Fitting a nanobody to a mixed polar and nonpolar surface on tellurite methyltransferase

A surface that mixes leucines and a tryptophan with amides, a histidine and charges of both signs poses a double problem. A binder must cover the nonpolar groups while compensating any polar group that it takes away from water. The target here, a tellurite methyltransferase sequence from Lentibacillus, presents such a surface across helices and loops.

Target sequence: MDIERLAYNIKYYREQNGWTQLQLADLMLVSRSVIAKWENGAVKPDIDALTRMSQLFHISLDRLVSNHRLRDDLMKDAEREYQAGLKPLDAETVALADYLMMHPDVKEQIYHVKDMPFKKQQSLFRLMNAMMQEFDLYHS

The starting binder is a nanobody of 114 residues: QVQLVESGGGLVQVGGSLRLSCVVSGSISNLPLLGWYRQAPGKRREMVADITIFGSTNYAGSVKGRFTISRDNAKKTSYLQMNNVKPEDTGVYYCRLLSRGDYWGQGTQVTVSS

The two are predicted to dock like this:
Amino acid sequence: MDIERLAYNIKYYREQNGWTQLQLADLMLVSRSVIAKWENGAVKPDIDALTRMSQLFHISLDRLVSNHRLRDDLMKDAEREYQAGLKPLDAETVALADYLMMHPDVKEQIYHVKDMPFKKQQSLFRLMNAMMQEFDLYHS
Amino acid sequence: QVQLVESGGGLVQVGGSLRLSCVVSGSISNLPLLGWYRQAPGKRREMVADITIFGSTNYAGSVKGRFTISRDNAKKTSYLQMNNVKPEDTGVYYCRLLSRGDYWGQGTQVTVSS
Repeated sequence: MDIERLAYNIKYYREQNGWTQLQLADLMLVSRSVIAKWENGAVKPDIDALTRMSQLFHISLDRLVSNHRLRDDLMKDAEREYQAGLKPLDAETVALADYLMMHPDVKEQIYHVKDMPFKKQQSLFRLMNAMMQEFDLYHS
Repeated sequence: QVQLVESGGGLVQVGGSLRLSCVVSGSISNLPLLGWYRQAPGKRREMVADITIFGSTNYAGSVKGRFTISRDNAKKTSYLQMNNVKPEDTGVYYCRLLSRGDYWGQGTQVTVSS
């Protein structure tokens, strides 16, 4: 089990339900500090906590711990939510999808990054942020 | 000791309405998730609806738009309003409380007749 991937998924599904960390803590019958530690990967939830989260989020335990390709799951979820009208895609997500369709080399690189271990993905994004900040300093 | 007691089941005509109630009793003050499940003869028990203490709801696709779950936190009660019922809604309906423990009622029969 990739603890960094799990921590990301817990935060993702909490936010998809519109819950604060304190609200999830109340539903899980733990402290907000425990939720924060789960979401930053400092502490791994036990099997009872994982089972309870899967029931609260209405997802399978397998999807919560994620052995599936993220792209396939996102496309299926986005299509269902769009067709149901419950959680429509925002304009920035649609614009990003359109950009990636027009730039297949960028799309392939993102697919490669997506398949990296989650910790390496986080490191890459931190480096990208630092480079963008340096560019902004010289540009502004 | 925690007990869940369902009421409101019975015979209802196709297209009709029925309201189920579940009262939670015992030494428990925090009810994070209340739910309703059903089991038709020869089938597995399936989720119908649930509702968090904050009012967030979830429904099985087969009942969306027809059934409504609600709760009264002061009375420790959950309700399932069943509208426009169909023959496939026939079964035993169970109340569920997911707290530190997982608690179930004894069930109430709902029979949809044509």

All structures and effects described here are computed, so each outcome rests on a prediction and not on an assay. Residues are numbered sequentially along each chain, without an antibody numbering scheme. Each mutant is compared with the parent sequence, meaning the best design up to that point.

At the outset, the binder's CDR1 rests P32 and L33 against the target's L27, L29 and L56. CDR2 meets target W19, Q23, D26, L27 and H58, while CDR3 reaches L29, R52 and Q55.

The first mutant, F54Y with N58Y in CDR2, is predicted to bind the target more tightly. Y54 keeps the phenylalanine's packing against target Q23, D26 and L27, and its hydroxyl allows a new hydrogen bond to D26. Y58 lies against target H58, as the asparagine did, but offers a broad aromatic face. Either mutation could supply the gain, which comes despite the loss of a hydrogen bond from binder R100 to the backbone of target L29. Both enter the parent sequence.

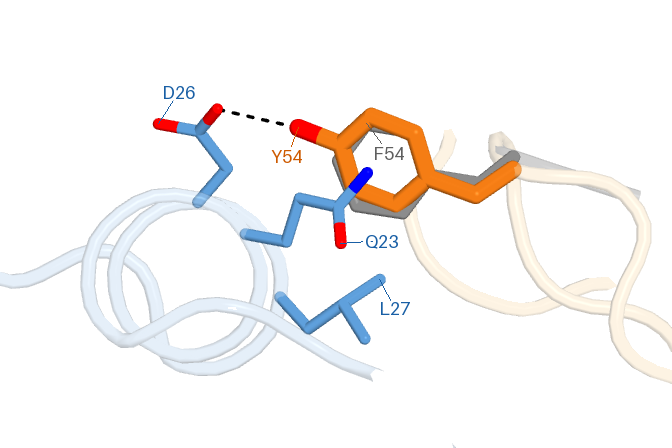
F54Y beside target Q23, D26 and L27, with the old side chain in gray, the new one in orange and target residues in blue. Throughout, dashed lines are the polar contacts of just the one model drawn; the text follows the consensus of the predictions, so the two can differ.

R100E in CDR3 makes predicted binding much weaker. The arginine packs against target L29, whereas the glutamate mutant cannot be placed on the target with confidence. The mutation reverses a charge, but without a reliable structure the cause of the loss is unclear. The parent sequence stands.

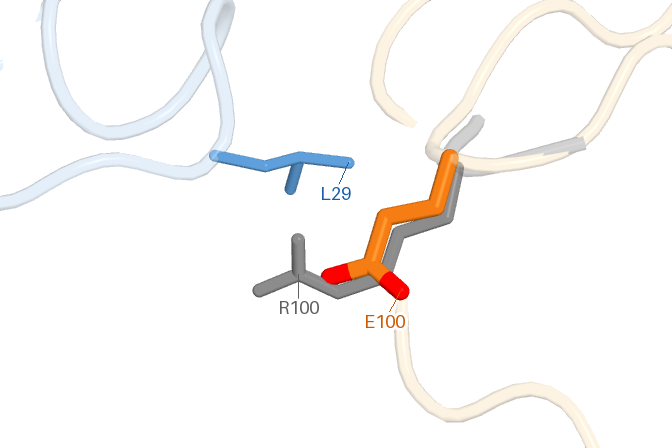
R100E near target L29, with the mutant laid onto the parent's pose.

Y58E in CDR2 with S99T in CDR3 is expected to lower affinity sharply. E58 still touches target H58, and T99 preserves the backbone hydrogen bond to target R52, but binder D50 stops packing against H58. A second carboxylate near D50 may be unfavorable, or the branched threonine may strain its loop. Neither mutation is kept.

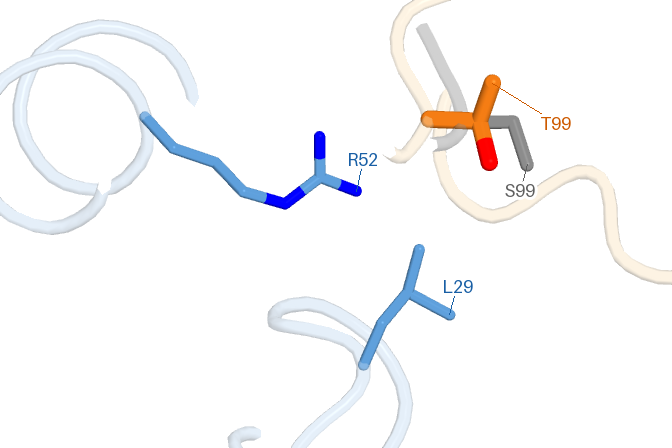
S99T with target L29 and R52.

Were the binder to take on N30T in CDR1 and R100L, the predicted result would be a large loss of binding. N30 only grazes target L29, and T30 has no consistent contact. L100 packs against L29 as the arginine did, but the binder shifts on the target. Pairing two leucines looks attractive, yet this mutant suggests that a local match can be outweighed by the overall fit. It is discarded.

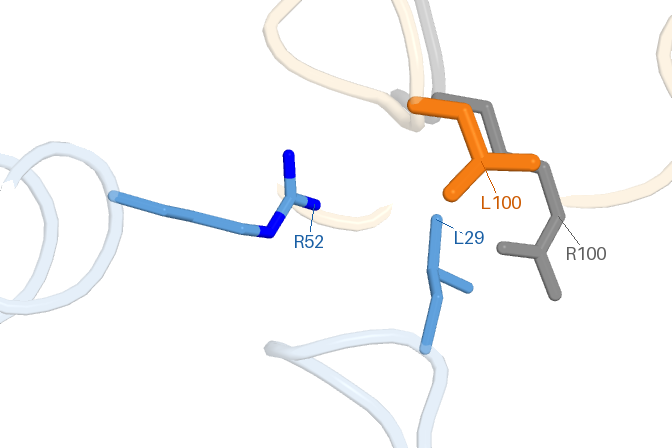
R100L with target L29 and R52.

For Y58Q with R100T, the computed verdict is much poorer binding. The parent's side chains pack against target H58 and L29 respectively, and both replacements are smaller and polar. Losing cover at two places could be responsible, but the modelled complex is too uncertain to tell. The parent is retained.

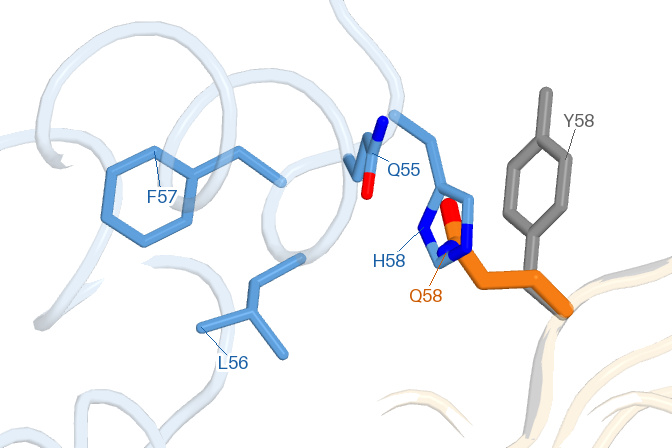
Y58Q near target Q55, L56, F57 and H58, with the mutant laid onto the parent's pose.

With N30R and R96Y, the binder is predicted to hold the target more tightly. In CDR1, the long arginine replaces a marginal contact with target L29 by a salt bridge to target D26. At the base of CDR3, tyrosine maintains the hydrogen bond that R96 made to target Q55. In effect, a positive charge moves from beside a neutral amide to beside an acid. This is a plausible source of the gain, although neither mutation is tested alone. Both join the parent sequence.

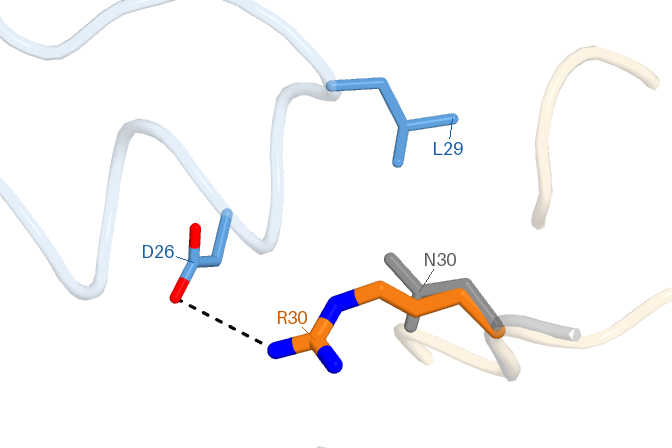
N30R with target D26 and L29.

L98M in CDR3 makes little difference to predicted binding. The leucine packs against target R52 and Q55, and the flexible methionine does the same while also reaching L56. Either nonpolar side chain appears adequate, and the extra contact brings no clear benefit, so L98 stays.

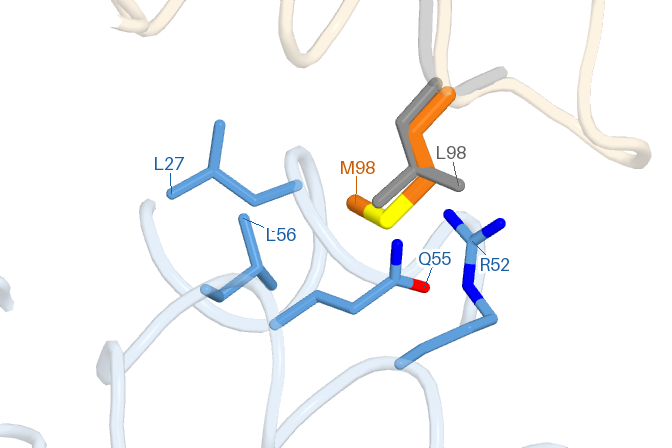
L98M among target L27, R52, Q55 and L56.

I53E with Y58F, both in CDR2, is expected to reduce affinity. I53 only brushes target L27. The glutamate packs against it but brings a negative charge close to target D26, where repulsion is likely. F58 keeps the contact with target H58 while giving up the hydroxyl, which may also have a cost. The pair is not adopted.

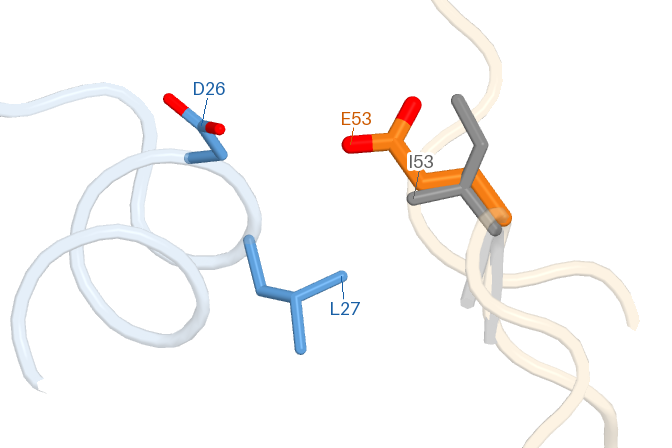
I53E beside target D26 and L27.

Introducing Y58M and Y96H would bring a predicted loss of binding. Methionine still packs against target H58, though without a ring. The shorter H96 loses the hydrogen bond to target Q55 and makes no lasting contact. Binder D102 gains a bond to Q55, but this apparently fails to offset the two changes. Both tyrosines remain in the parent.

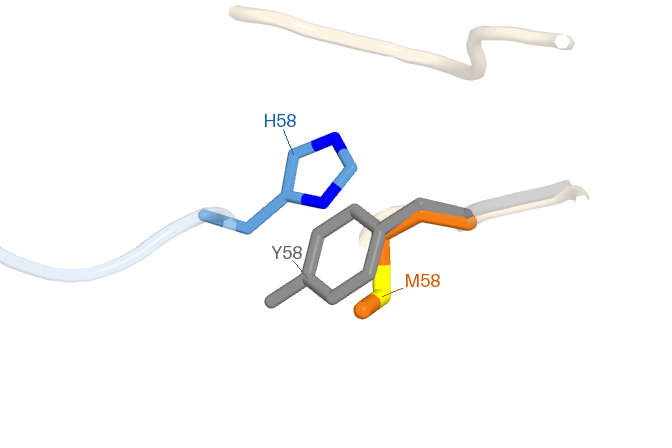
Y58M against target H58.

The computed verdict on D50E with Y58H, both in CDR2, is far weaker binding. E50 preserves the aspartate's hydrogen bond and packing with target H58 and adds a bond to Q55, while the binder's new histidine also packs against target H58. Elsewhere, however, binder S56 stops packing against target W19, and binder L98 against Q55. The new bond may therefore come at the expense of neighboring fit. The parent is unchanged.

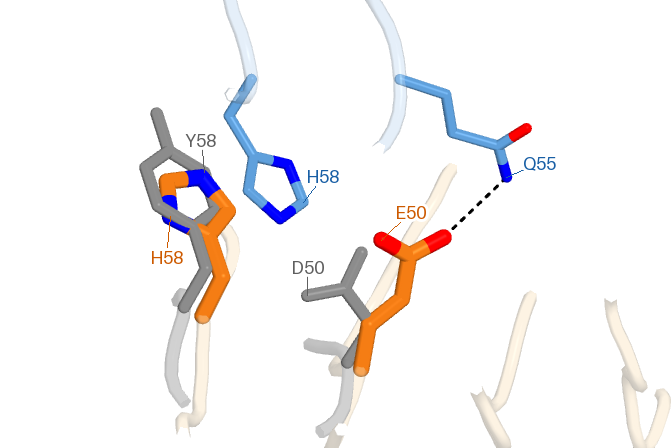
D50E and Y58H with target Q55 and H58.

With S56N in CDR2, the binder is predicted to bind about as well as the parent. Serine and asparagine each pack against target W19 and hydrogen bond to it, so either small polar group seems to serve. S56 is kept.

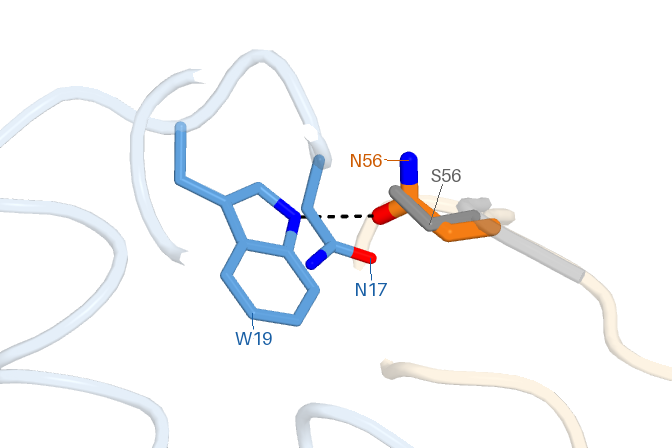
S56N beside target N17 and W19.

T52M with Y58N in CDR2 makes predicted binding far weaker. In the parent, T52 fits against target W19 and L27, and Y58 against target H58, but the mutant has no dependable placement. The starting design accommodates N58, which casts some suspicion on the bulk of methionine, although the two effects cannot be separated. Neither mutation is carried forward.

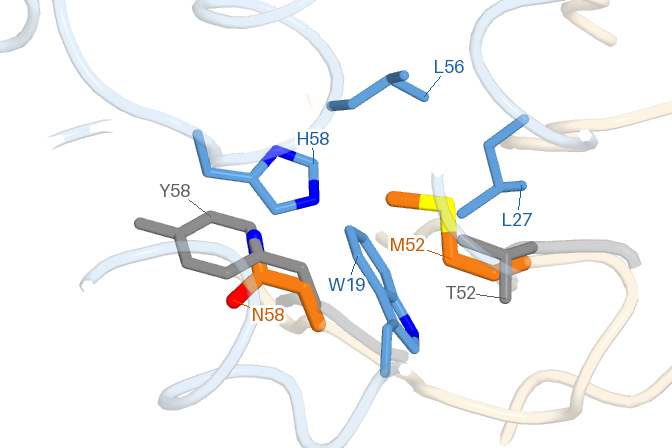
T52M and Y58N with target W19, L27, L56 and H58.

T52S alone is expected to lower affinity. Serine retains the hydroxyl but lacks threonine's methyl group, and the packing against target W19 and L27 dwindles to a faint touch. This single mutation suggests that the methyl fills useful space between two nonpolar side chains. T52 stays.

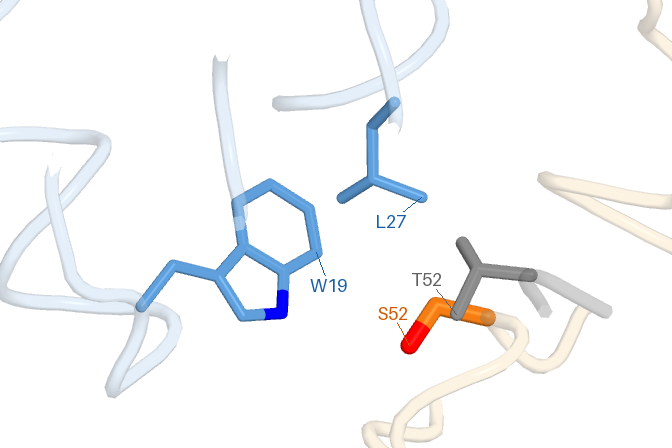
T52S beside target W19 and L27.

Were CDR3 to take on L98N and D102E, binding would be predicted to weaken. N98 trades the leucine's packing against target R52 and Q55 for hydrogen bonds to both, while position 102 stays at the fringe of Q55. Hydrogen bonds must repay the cost of displacing water, and these may be worth less than the nonpolar contact, though D102E could contribute. The mutant is set aside.

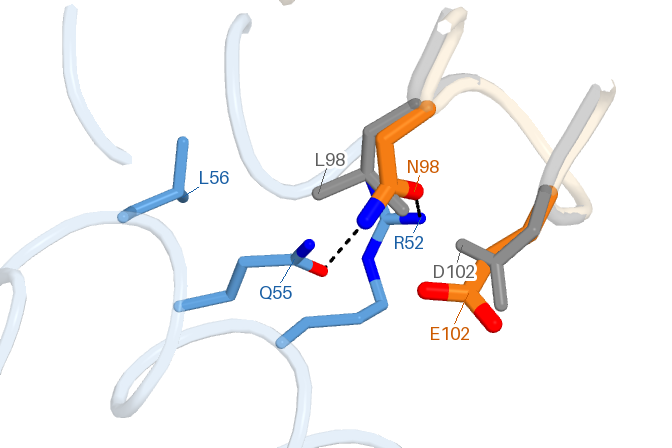
L98N and D102E with target R52, Q55 and L56.

For R100E, now made in the parent that carries R30 and Y96, the computed verdict is improved binding. The glutamate packs against target L29 just as the arginine does, so the contacts do not explain the gain. The same mutation was strongly unfavorable before N30R and R96Y, and the rearranged charges may now suit an acid here. Its predicted effect evidently depends on the surrounding sequence. E100 is kept.

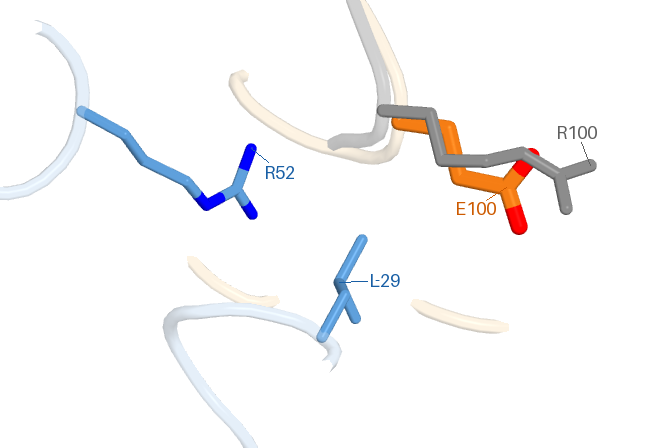
R100E with target L29 and R52.

The best design overall thus carries N30R, F54Y, N58Y, R96Y and R100E. It is predicted to bind far better than the starting nanobody, with a confidently modelled interface. In this complex, binder R30 packs against target L29 and no longer shows the salt bridge to D26, so that bridge should not be considered essential.

Final sequence: QVQLVESGGGLVQVGGSLRLSCVVSGSISRLPLLGWYRQAPGKRREMVADITIYGSTYYAGSVKGRFTISRDNAKKTSYLQMNNVKPEDTGVYYCYLLSEGDYWGQGTQVTVSS

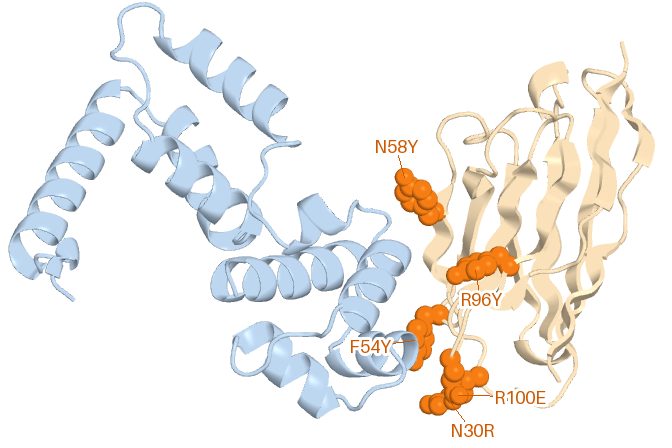
The whole final complex, with the target in pale blue, the binder in pale orange and the side chains that differ from the start as orange spheres.

The predictions favor a binder that covers the target's W19, L27, L29 and L56 with closely fitting groups, supplied here by P32, L33 and the methyl-bearing T52. They favor leucine or methionine at binder position 98, against target R52 and Q55, and serine or asparagine at 56 to bond with target W19. The best design also directs Y54 toward target D26, Y96 toward Q55 and the backbone of S99 toward R52, while D50 and Y58 meet target H58. Every mutant that replaces Y58 fares worse, although each carries a second mutation. Glutamate at 100 is favored only in the sequence containing R30 and Y96. The predictions argue against shrinking T52 and, less directly, against placing an acid near target D26 or giving up established packing for additional hydrogen bonds.